Mutations in a minibinder against an Actinomycetes acyl carrier protein

The starting design is a 73-residue helical minibinder that meets its target, an acyl carrier protein from Actinomycetes, mainly through its first and third helices. All structures and binding outcomes here come from computation, not experiment.

Target sequence: MSTEPTEAPARDEVESTVHRLLAEILYVEPEEVDLETGFIDLGLDSILAVEYVAQLKSELGVSETIEELHDLGTPRALVDHILAESAAA

Starting design: SPRRFTASEVRTHLRWNGFDPPEDEDPEFIRRAARILEEAAEALAEAESEEERRRVADEFRRRFDALIARHAQ

Modelled complex:
Amino acid sequence: MSTEPTEAPARDEVESTVHRLLAEILYVEPEEVDLETGFIDLGLDSILAVEYVAQLKSELGVSETIEELHDLGTPRALVDHILAESAAA
Amino acid sequence: SPRRFTASEVRTHLRWNGFDPPEDEDPEFIRRAARILEEAAEALAEAESEEERRRVADEFRRRFDALIARHAQ
């Protein structure tokens, strides 16, 4: 039996927001941001990461820290983390 | 009001920049790192253009790297 999911996944919206805000903070075109590349390798300075997490809170309502970003390592891992936290709430 | 950084936050910034301080790290080194962070955060809050934001981030990186390099043996 096959039924359509009743919940639209928020994945595309979370991923799009994580990606766009990162490109804006880094001042690069979105195409230059590979979600599988580590934050540090993408050139995100730790002081700019403070602003990035503030923007994530403003747009997604999440309370991430730069320690979490450092430990997660990549934007892809951040997306997965945000989705996991929203599902647990 | 000025942004303050706790010791735990300062240690995270140091790790982000390639230095994992031991638990018994010299508290004066931690305080110096905190001052650089606080000054950078204040400058970012006052920046009104992307050019200014880039300049602040570049200067932060230079100062933080220099502090770490002088401290590291």

On binder helix 1, H13 and N17 hydrogen-bond to target S46, T12 rests on target I66 and E67, and W16 lies among target residues including I40, L44, A49 and H70. Helix 2 touches target I47 and L48. On helix 3, F60 covers target I47, E50 and R54 meet target Y27, and R53 and R61 form salt bridges with target E51 and D45, respectively. Each variant is compared with the parent, the best design up to that point.

The variant with H to L at position 13 is predicted to bind tighter than the parent. Histidine packs against target S46 and I66; leucine does the same, hydrogen-bonds to S46 through backbone, and also reaches V50. A nonpolar side chain probably suits this largely hydrophobic patch. Binder F5 also gains V50, and S8 and E9 gain hydrogen bonds to target E67, while L44 and A57 leave target L48. L13 is carried forward.

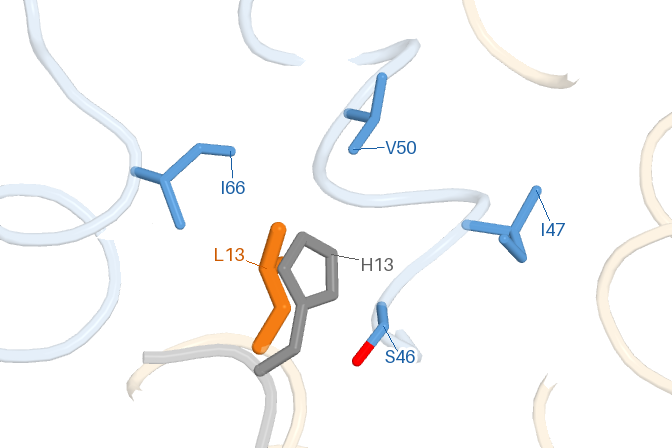
H to L at position 13 beside target S46, I47, V50 and I66, with the old side chain gray, the new one orange and target residues blue. Here and below, any dashes link polar atoms that lie close in one sampled model; only those that persist from model to model count as bonds in the text.

Applied to this parent, T to E at position 6 is predicted to be detrimental to binding. The loop threonine only grazes target E67, and glutamate finds no lasting partner. Binder S8 and E9 lose their hydrogen bonds to E67, possibly because the added negative charge repels it.

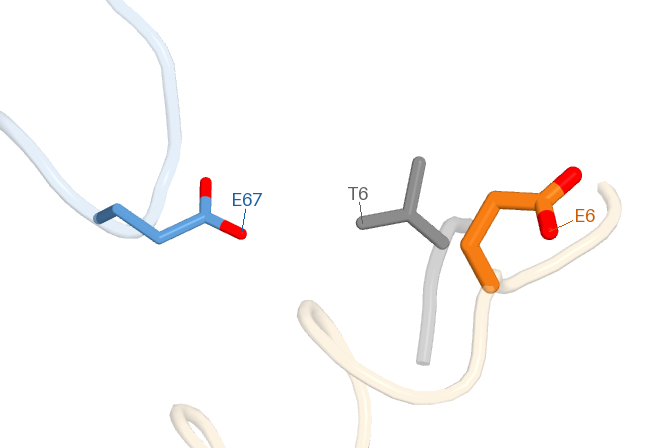
T to E at position 6, with target E67.

With the parent as the baseline, E to R at position 9 sharply lowers predicted affinity. A backbone hydrogen bond to target E67 gives way to a salt bridge with the same residue. The pairing looks favorable, and the contacts do not explain the loss.

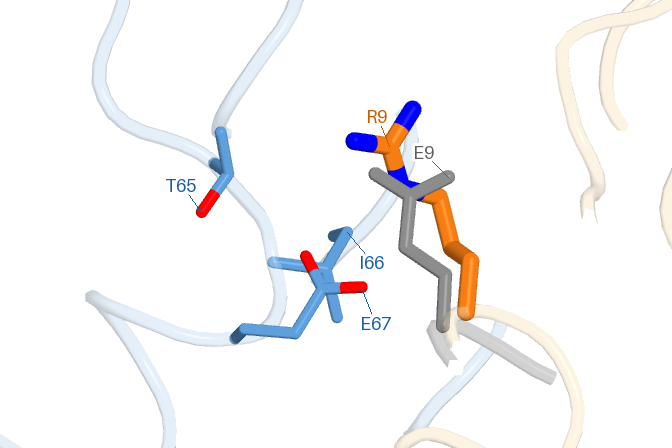
E to R at position 9, with target T65, I66 and E67.

If F to V at position 5, E to A at position 50 and F to L at position 60 are applied together, predicted binding drops steeply. Binder A50 still touches target Y27, and L60 still touches I47. The smaller V5, however, no longer reaches target V50, and L13 loses it too. Uncovering that hydrophobic residue may be the cost, though no mutation is tested alone.

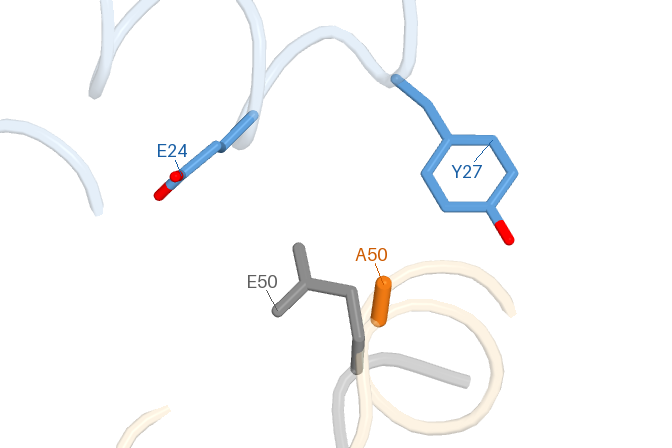
E to A at position 50, with target E24 and Y27.

The variant with N to D at position 17 binds tighter than the parent in the prediction. Both residues, on helix 1, hydrogen-bond to the side chain and backbone of target S46. Binder R61 gains a hydrogen bond to S46 as L13 loses one, so the benefit may come from a rearranged network around the serine. D17 joins the parent.

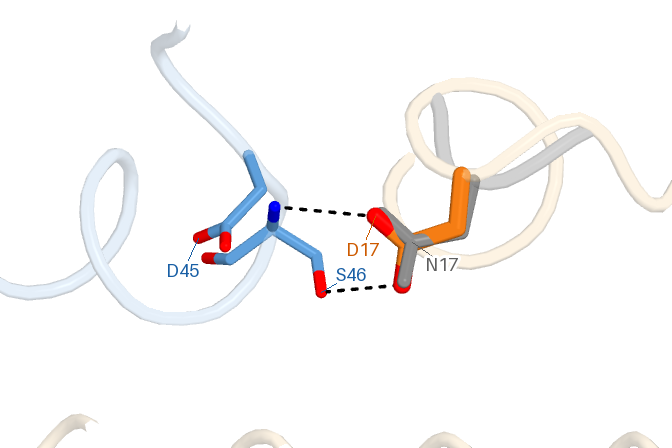
N to D at position 17, with target D45 and S46.

Applied together, R to V at position 3, T to F at position 12 and R to I at position 53 are predicted to harm binding. V3 loses a faint contact with target I66, while F12 meets the same I66, E67 and H70 as threonine. I53 gives up the salt bridge to target E51 and hydrogen bonds to the backbone of E24 and I25. Binder S8 and R61 also lose hydrogen bonds. These polar losses may matter, but the mutations cannot be separated.

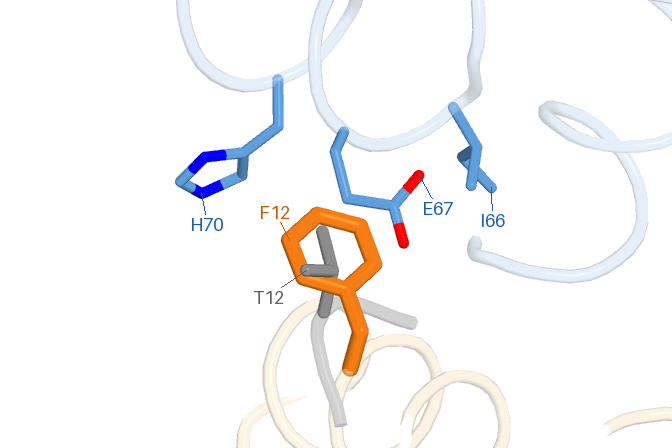
T to F at position 12, with target I66, E67 and H70.

Relative to the parent, D to Q at position 17 keeps predicted affinity near baseline. Glutamine retains the hydrogen bond to the backbone of target S46 and packs against the serine, while binder L13 regains its bond to S46 and R61 loses its own. A negative charge therefore seems unnecessary here. The parent keeps D17.

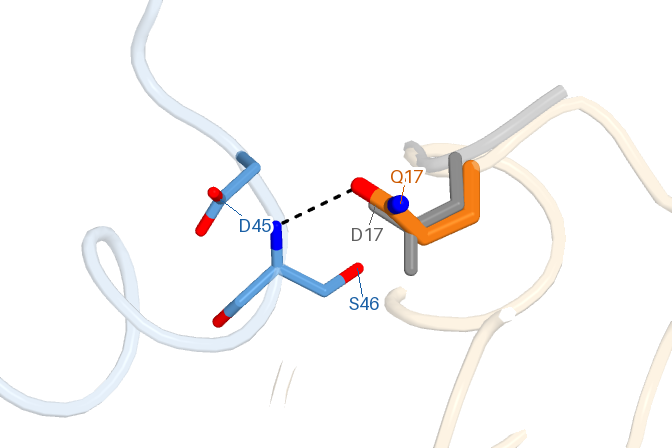
D to Q at position 17, with target D45 and S46.

If E to A at position 9 is applied, predicted binding stays about flat. Glutamate only brushes target I66 and E67 in this parent, and alanine makes a backbone hydrogen bond to E67. The acidic side chain appears to contribute little, and the parent is unchanged.

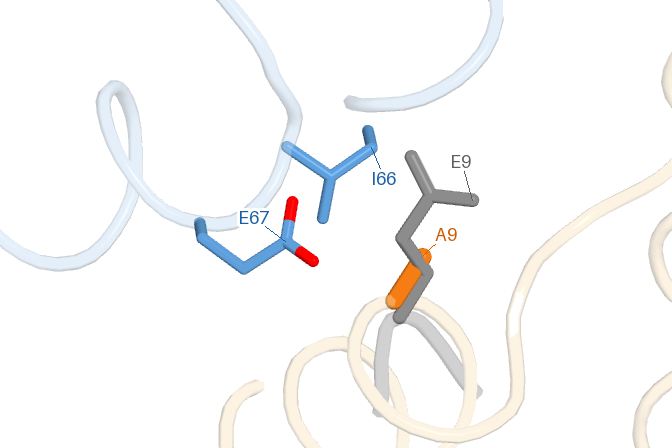
E to A at position 9, with target I66 and E67.

The variant with R to V at position 54 and the parent are predicted to bind about equally. On helix 3, valine loses arginine's hydrogen bond to target Y27 but still lies against this loop tyrosine, which suggests that the bond is dispensable. R54 stays.

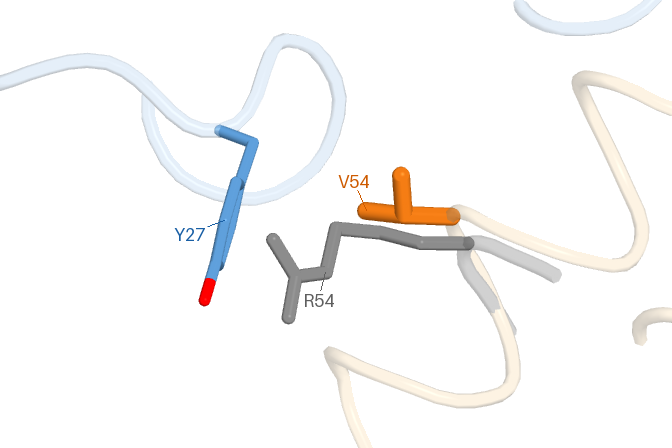
R to V at position 54, with target Y27.

In this binder, W to N at position 16 is predicted to be detrimental. Tryptophan spans target I40, L44, D45, S46, A49, L69 and H70 and hydrogen-bonds to the backbone of L44. Asparagine touches only I40. A small polar side chain is probably a poor match for this partly hydrophobic surface.

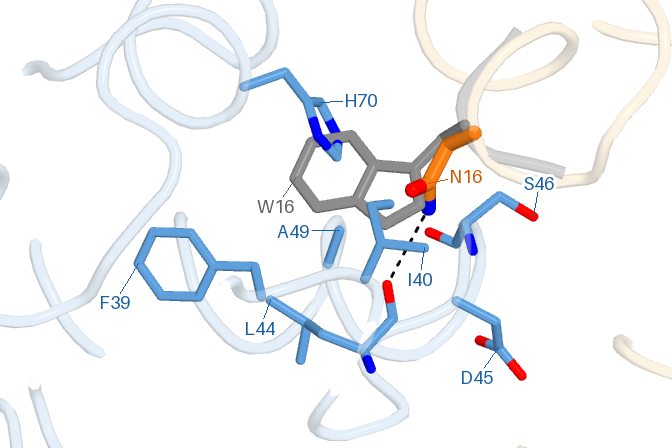
W to N at position 16, with target F39, I40, L44, D45, S46, A49 and H70.

Against the parent, F to M at position 60 leaves predicted affinity essentially unchanged. Both side chains pack against target I47, so hydrophobic cover seems sufficient without a ring. F60 is retained.

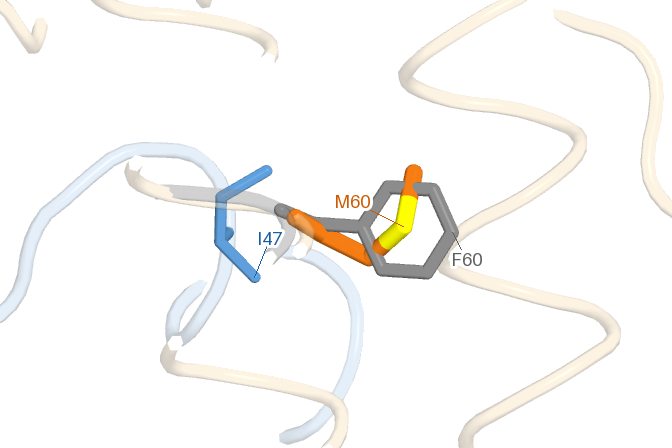
F to M at position 60, with target I47.

If L to R at position 13, R to Q at position 54 and R to K at position 61 are applied, predicted binding falls sharply. The complex cannot be modelled with confidence, so the new contacts are unknown. In the parent, L13 sits on target S46, V50 and I66, R54 on Y27, and R61 on D45, S46 and I47. A charge at the hydrophobic patch or a disturbed R61 network could each be responsible.

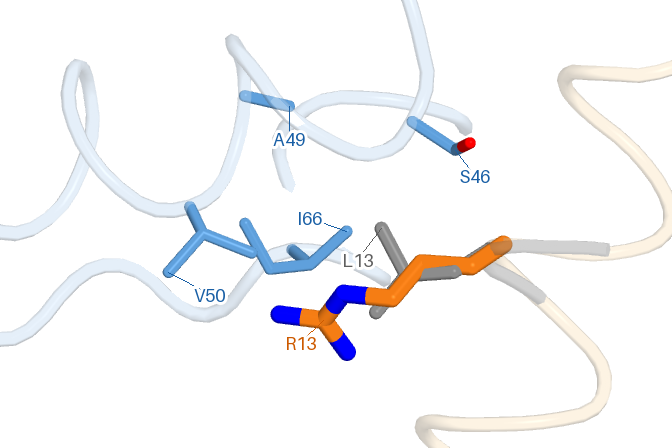
L to R at position 13, with target S46, A49, V50 and I66.

The variant with L to F at position 13, L to M at position 44 and R to M at position 61 is predicted to bind far more weakly than the parent. Again no reliable binding geometry emerges. Binder L44 touches target E51 in the parent, and methionine at position 61 cannot form arginine's salt bridge to target D45. This variant and the previous one both alter positions 13 and 61, so neither position is singled out.

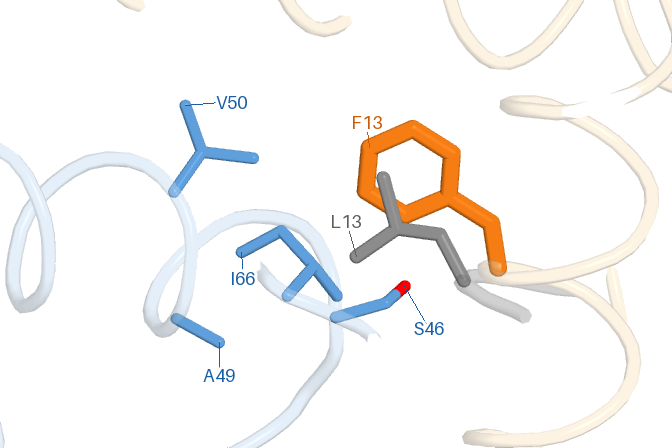
L to F at position 13, with target S46, A49, V50 and I66.

Applied together, A to E at position 7, W to I at position 16 and E to Y at position 50 are predicted to benefit binding. Position 7 has no stable target contact before or after. I16 stays hydrophobic but covers less than tryptophan, touching only target D45 and H70. Y50 keeps the contact with target Y27, packs against E24 and hydrogen-bonds to its backbone, and binder R54 gains a bond to the backbone of target I25. Replacing an acid near E24 with an aromatic ring is a plausible gain, although no variant isolates it. All three mutations are carried forward.

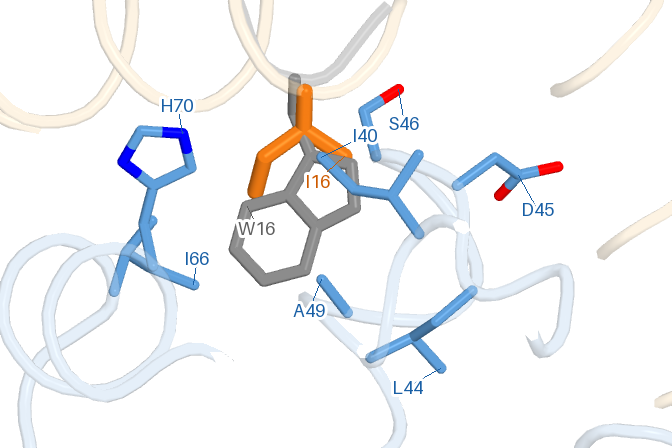
W to I at position 16, with target I40, L44, D45, S46, A49, I66 and H70.

With this new parent as the baseline, R to D at position 53 holds predicted affinity about level. The salt bridge to target E51 becomes a close approach of like charges, and binder Y50 loses target E24, while R54 regains packing on Y27. The contacts do not explain why this costs so little. R53 remains.

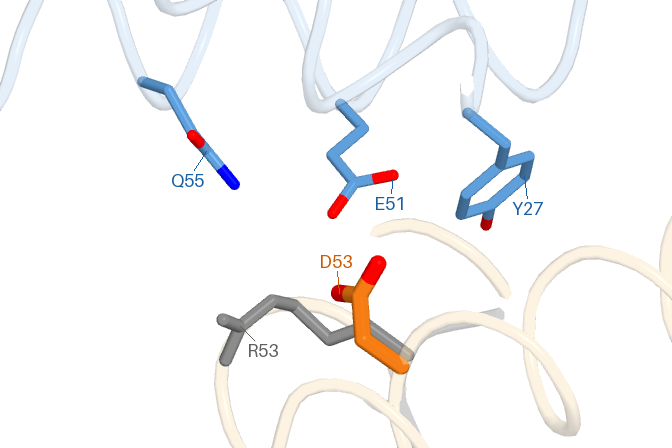
R to D at position 53, with target Y27, E51 and Q55.

If L to Y at position 13 is applied, binding is expected to stay roughly flat. Tyrosine keeps target S46, V50 and I66 and adds A49, while binder R54 loses its salt bridge to target E51. The site evidently has room for a ring, without a net gain, and L13 stays.

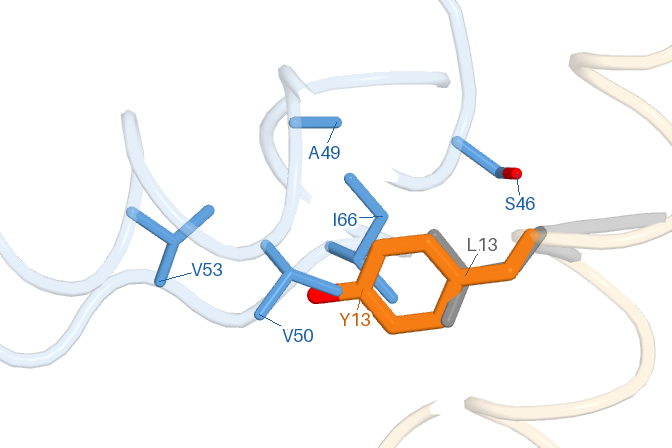
L to Y at position 13, with target S46, A49, V50 and I66.

The best design overall carries E7, L13, I16, D17 and Y50. It is predicted to bind far better than the starting design, with a confidently modelled interface.

Final design: SPRRFTESEVRTLLRIDGFDPPEDEDPEFIRRAARILEEAAEALAEAESYEERRRVADEFRRRFDALIARHAQ

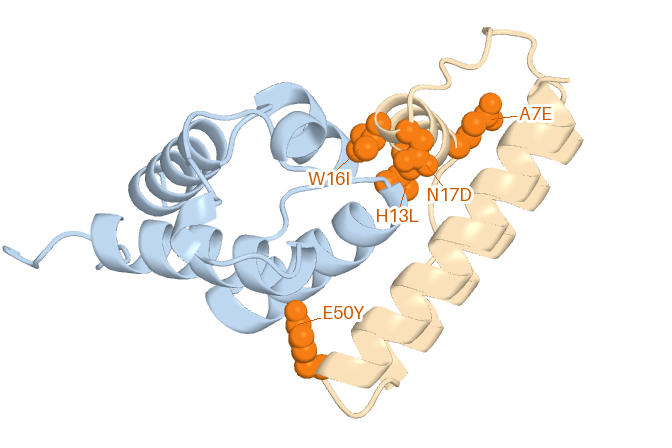
The final complex, with the target pale blue, the binder pale orange and side chains that differ from the start as orange spheres.

For this target, the predictions favor hydrophobic cover around a hydrogen-bonded S46. Target V50 and I66 suit leucine or tyrosine at binder position 13, with F5 also on V50, and target I47 accepts phenylalanine or methionine at position 60. Target S46 suits aspartate or glutamine at position 17, with R61 bridging to D45 nearby. The best design also places a hydrophobic residue at position 16 and tyrosine at position 50, against target E24 and Y27, though I16 and Y50 are tested only in combination. Positions 53 and 54 each tolerate losing arginine. The predictions disfavor glutamate at position 6, arginine at position 9, asparagine at position 16, and the combinations tried that replace both L13 and R61, shrink F5, or put phenylalanine at position 12.